Biochemist: Which surface of the target does this nanobody cover? The target is a Rhodobacterales nickel transporter, or possibly one domain of it.

Target sequence: MINWAQLKQLEEDLGPGDTADVISLFLTEVEEAIQELYAIPPDDGPKIAATLHFLKGCASNLGFEAFADNCARGEKQAENGQVADVSVAVVDQIYRGSKLLLLKEFTANLSAEC

Starting nanobody: EVQLVESGGGLVQPGGSLTLSCAASGFTISDYGMAWYRQAPGKKRELVAYIKSPNRILYMDSVKGRFTISRDNAKNSVYLQMNSLRAEDTAVYYCAKAEPNEMGIFEREYDYWGQGTLVTVSS

A model of the two together, with the target as the first chain:
Amino acid sequence: MINWAQLKQLEEDLGPGDTADVISLFLTEVEEAIQELYAIPPDDGPKIAATLHFLKGCASNLGFEAFADNCARGEKQAENGQVADVSVAVVDQIYRGSKLLLLKEFTANLSAEC
Amino acid sequence: EVQLVESGGGLVQPGGSLTLSCAASGFTISDYGMAWYRQAPGKKRELVAYIKSPNRILYMDSVKGRFTISRDNAKNSVYLQMNSLRAEDTAVYYCAKAEPNEMGIFEREYDYWGQGTLVTVSS
């Protein structure tokens, strides 16, 4: 599920070309953070939580509501010492689904070209 | 104790060049997103250029090809090289530091701002 109102607000603030560049930068940063998340030792709860916090912020700005909710839940679990309940594979899967939906519907919902 | 101090602003003719500097203290610039914003008279403050890491740089379309953002980790400083200046580049330019663990694209994600340096592009 994409919050297109969030992305339309971004487009109104920046213009179409700048919006596409910002979205591309967020996608790059999210993908790098997910790779980092795979590499974090499972006993490093604080780093897992910080990485999920970053991902949650990126997800919210992209309008990736399901991804943001999953990251928020995982962040809270990591903060509470429940790092075993955080599935990086599920985080990655939800992100990939959100990215595909964004790219599939981008032209129909925004003026920018990505 | 976090401080950002901009310098290098001034009066310049159209087509001219200026280099803005932002000296940072109280934190390590390589750990955060850093940006230059500008505010022209009567307008909202707008993003100009952004740097997160050596390979993560963004320029707004209005300055692409004319401005270059860079950083020098040894001097803990961020720079904005401005070439081919136009009258519409006239503004107060602000250096900004993103909050911890924030990307730093949106104005609300910045926790510290410099006092600004004025750039005037006029004949």

Structural biologist: It covers a helical face where the target's hydrophobic Val22, Leu25, Phe26 and Phe54 lie beside acidic Asp18, Asp21, Glu29 and Glu32. The binder's CDR3 rests on the hydrophobic patch, while CDR2 and the framework meet the acids. Numbering is sequential along each chain, not by an antibody scheme. Every structure and binding outcome here is computed rather than measured.

Biochemist: How does R108K, in CDR3, compare with the starting design in affinity?

Structural biologist: It is predicted to match it closely. Binder Arg108 hydrogen-bonds to target Asn61, whereas lysine finds no lasting partner, so that bond seems to matter little. The starting sequence remains the working design.

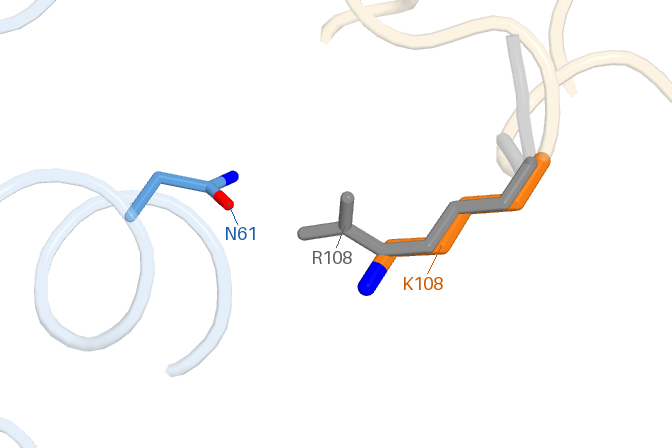
R108K beside target Asn61, with the old side chain gray, the new one orange and target residues blue. Here and below, any dashes link polar atoms that lie close in one sampled model; a bond that most other predictions lack is treated as absent in the text.

Biochemist: How does I105M/R108S change binding?

Structural biologist: It erodes predicted binding. Binder Ile105 lies against target Val22 and Phe26, and Arg108 reaches target Asn61. The variant cannot be placed reliably, so its contacts cannot tell us which edit hurts.

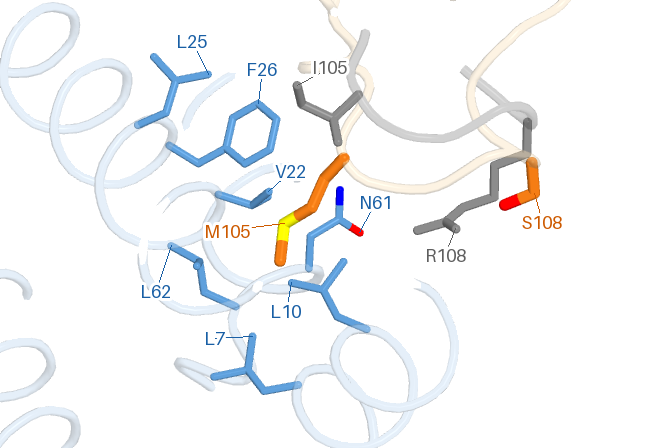
I105M/R108S with target Val22, Leu25, Phe26 and Asn61.

Biochemist: Does M103V/F106E make a weaker binder?

Structural biologist: Yes, far weaker in the prediction, with no dependable bound arrangement. Binder Met103 touches target Leu25, Phe26, Glu29 and Phe54, while binder Phe106 touches target Leu10, Phe26 and Asn61. Shortening one and charging the other probably suits this oily patch poorly.

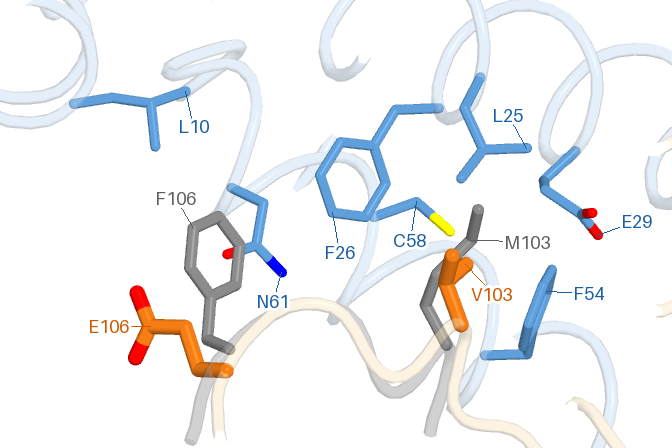
M103V/F106E with target Leu10, Phe26 and Phe54.

Biochemist: What is the expected effect of R56Q/N101Q?

Structural biologist: It is expected to diminish binding. In CDR2, Arg56 forms salt bridges with target Glu29 and Glu32; neutral glutamine reaches only Glu29, with a hydrogen bond. Binder Gln101 gains packing on target Ala50 and His53, but the lost charge pairing may outweigh that.

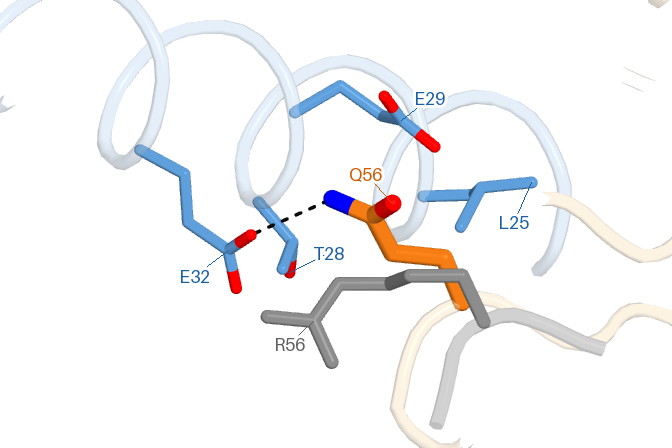
R56Q with target Leu25, Thr28, Glu29 and Glu32.

Biochemist: Will K52Y/N101S let the binder engage more strongly?

Structural biologist: No, far less strongly, as modelled. Binder Lys52, in CDR2, only grazes target Glu29 and Phe54, and binder Asn101 is similarly peripheral. With no credible placement for the variant, the contacts don't explain the drop.

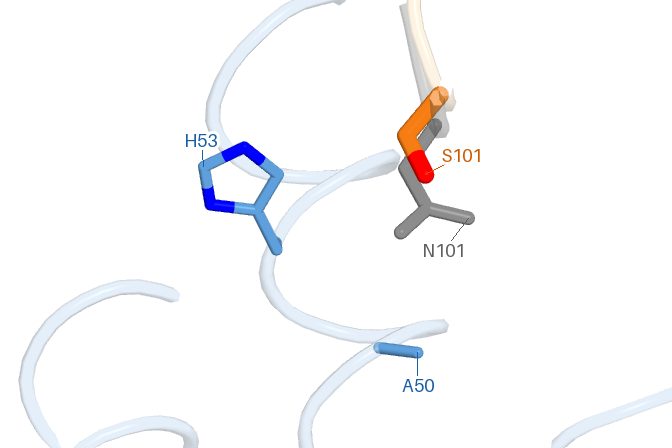
N101S with target Ala50 and His53.

Biochemist: How does N101W/M103Y alter recognition?

Structural biologist: Predicted recognition worsens sharply, and the binder's position becomes uncertain. Two bulky rings may crowd the loop where binder Met103 fits against the hydrophobic patch.

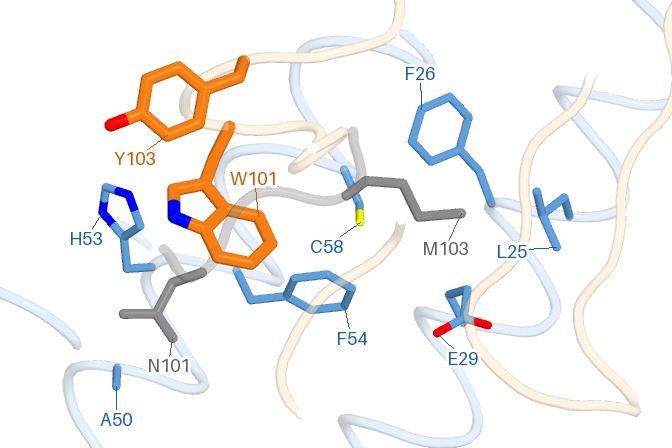
N101W/M103Y laid onto the earlier design's pose, with target Phe26, Ala50, His53 and Phe54.

Biochemist: How does E102Y compare with the working design?

Structural biologist: It is predicted to outperform it, and is carried forward. Binder Glu102 hydrogen-bonds to target His53, whereas tyrosine only brushes His53 and Phe54. Binder Asn101 now settles against target Ala50. Shedding a negative charge near an acidic target may help.

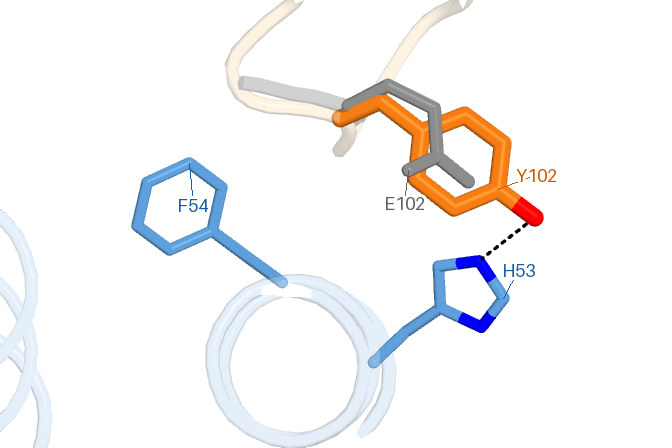
E102Y with target His53 and Phe54.

Biochemist: What does Y102P/F106W do to binding?

Structural biologist: It severely erodes computed binding, leaving no trustworthy pose. Proline may distort CDR3, and tryptophan may not fit where binder Phe106 meets target Leu10 and Phe26. This trial cannot separate the two.

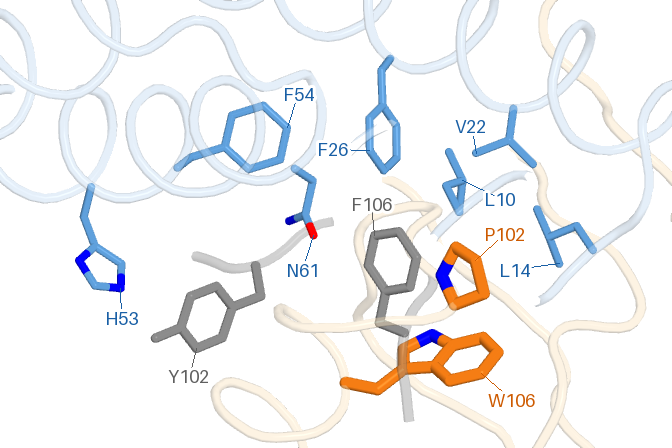
Y102P/F106W with target Leu10, Phe26, His53 and Asn61.

Biochemist: Does I105L weaken the binder?

Structural biologist: Yes, it is predicted to be weaker. Leucine keeps target Val22 and Phe26 and adds Leu25, and framework Lys44 gains a salt bridge to target Asp13. Binder Asn101 loses target Ala50, but the contacts give no clear reason for the decline.

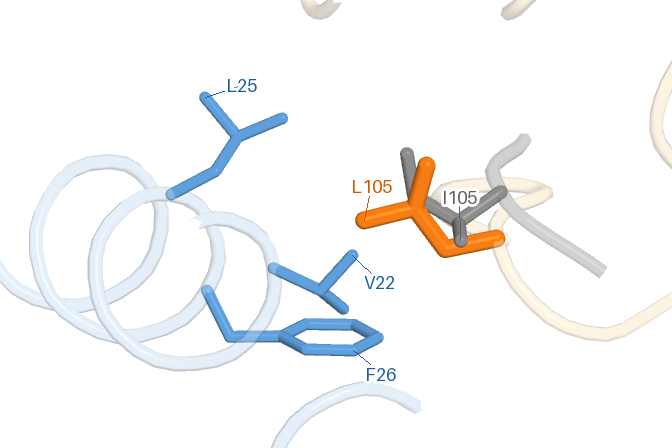
I105L with target Val22, Leu25 and Phe26.

Biochemist: What should I expect from M103L?

Structural biologist: Essentially no effect on predicted binding, so methionine stays. Leucine loses methionine's contact with target Cys58 but keeps Leu25, Phe26, Glu29 and Phe54. A similarly sized hydrophobic side chain apparently suffices.

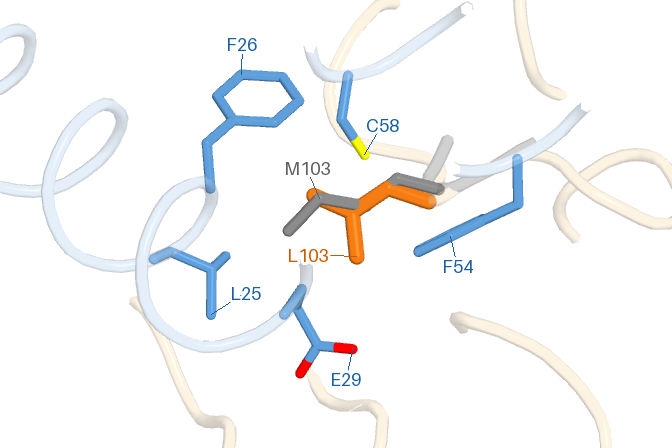
M103L with target Leu25, Phe26, Glu29, Phe54 and Cys58.

Biochemist: Will R56H/M103W engage the target more strongly?

Structural biologist: No, much less strongly by prediction, and without a reliable pose. Short, mostly neutral histidine is unlikely to preserve binder Arg56's salt bridges, and tryptophan may overfill binder Met103's space.

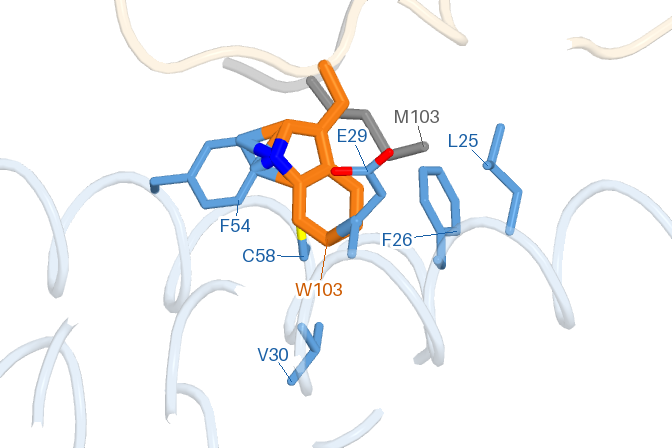
M103W with target Leu25, Phe26, Phe54 and Cys58.

Biochemist: How does N101G/M103L affect recognition?

Structural biologist: Modelled recognition worsens. Binder Gly101 loses target Ala50, and binder Leu103 holds only target Leu25 and Phe26, although binder Tyr102 picks up target Gly57. Since M103L alone is neutral, glycine or the pairing seems responsible.

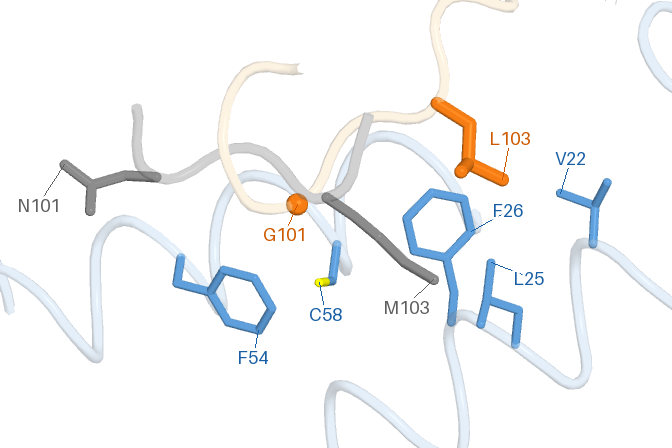
N101G/M103L, with the old binder laid onto the new pose, beside target Leu25, Phe26 and Phe54.

Biochemist: How does N101G/F106V compare with the working design?

Structural biologist: It comes out ahead in predicted affinity, and both edits are kept. Glycine merely skims target His53 and Phe54, while valine keeps target Asn61 but gives up Leu10 and Phe26. Binder Lys44 gains a salt bridge to target Asp13, but that also appears with the unfavorable I105L, so contacts alone don't explain the gain.

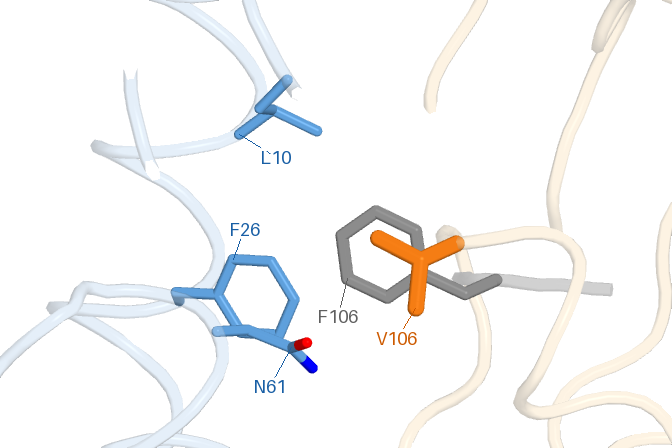
F106V with target Leu10, Phe26 and Asn61.

Biochemist: How does G101R/R108T change binding?

Structural biologist: It greatly erodes predicted binding. Binder Arg101 leans on target Ala50 and His53, while binder Thr108 loses the hydrogen bond to target Asn61. R108K loses that bond harmlessly, so its absence is unlikely to be the whole cause.

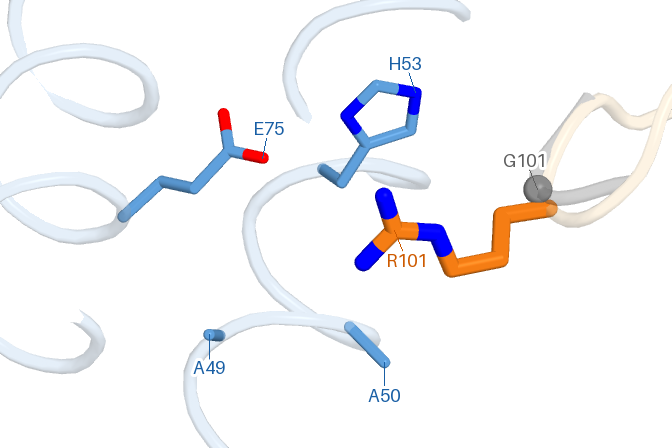
G101R with target Ala49, Ala50, His53 and Glu75.

Biochemist: Does M103L/I105L make a weaker binder?

Structural biologist: No, a stronger one by prediction, and it becomes the working design. Binder Leu103 releases target Leu25 while keeping Phe26, Glu29 and Phe54, and binder Leu105 takes up that Leu25 contact. CDR2's Leu58 also gains target Val22. Neither edit helps alone in the earlier trials, so the benefit probably depends on their pairing or the altered loop.

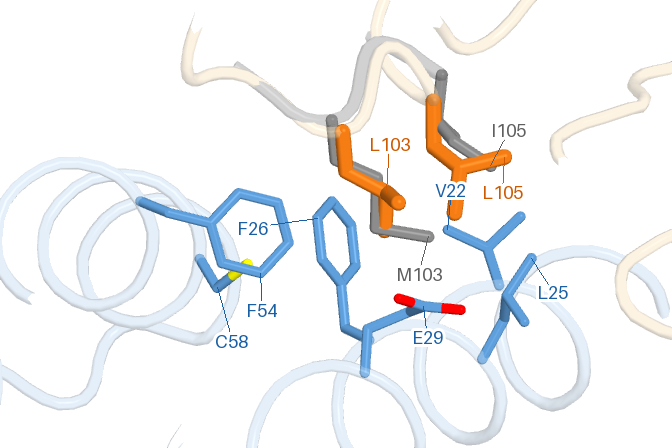
M103L/I105L with target Val22, Leu25, Phe26 and Phe54.

Biochemist: What is the expected effect of G101L/E109D?

Structural biologist: It is expected to enhance binding, and both edits are adopted. Leucine rests on target Ala50 and His53, where glycine offers little, and the shorter binder Asp109 retains the hydrogen bond to target Asn61. Added packing is a plausible cause, though neither edit is isolated.

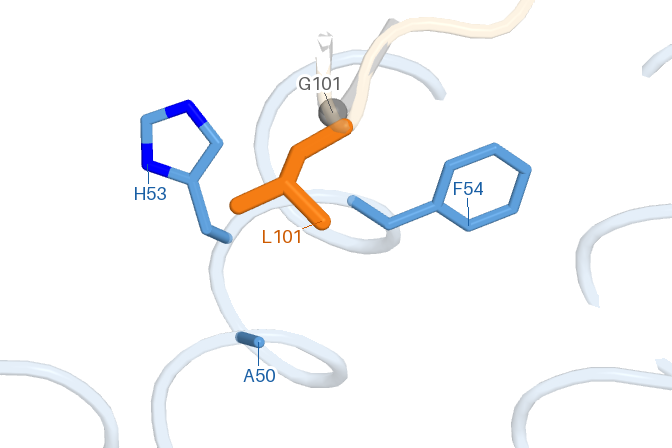
G101L with target Ala50, His53 and Phe54.

Biochemist: Which design is best overall?

Structural biologist: The one carrying G101L/E102Y/M103L/I105L/F106V/E109D, where position 101 amounts to N101L from the start. All these changes lie in CDR3. It is predicted to bind far better than the starting design, with a confidently modelled interface.

Final sequence: EVQLVESGGGLVQPGGSLTLSCAASGFTISDYGMAWYRQAPGKKRELVAYIKSPNRILYMDSVKGRFTISRDNAKNSVYLQMNSLRAEDTAVYYCAKAEPLYLGLVERDYDYWGQGTLVTVSS

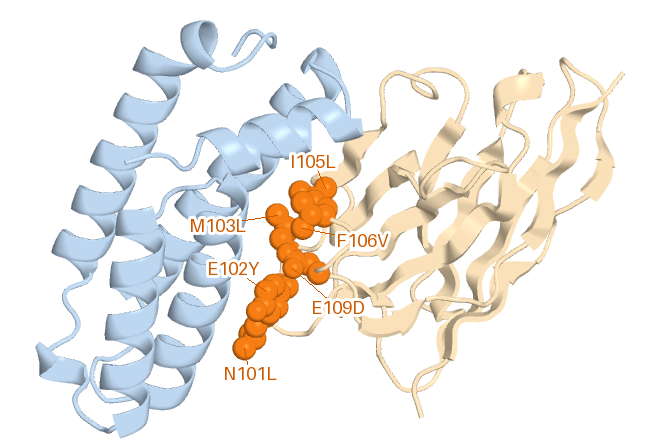
The final complex, with the target pale blue, the binder pale orange and side chains that differ from the start as orange spheres.

Biochemist: What does this target want from a binder?

Structural biologist: The predictions favor medium-sized aliphatic side chains at binder positions 103 and 105, covering target Val22, Leu25, Phe26 and Phe54. In the final loop, Val106 is enough beside target Phe26 and Asn61, Leu101 and Tyr102 meet target His53, and Arg108 and Asp109 hydrogen-bond to target Asn61. Only E102Y improves the prediction as a lone edit.

Around that patch they favor positive charges: binder Lys52 and Arg56 pair with target Glu29, Arg56 also with target Glu32, binder Lys64 with target Asp21, and binder Lys44 with target Asp13.

They disfavor variants that replace binder Arg56 or Lys52, or that put aromatics or valine at 103, glutamate or tryptophan at 106, proline at 102 or arginine at 101. Those warnings all come from paired edits, and CDR3 edits are best judged in combination, since the same edit can appear in both a loss and a gain.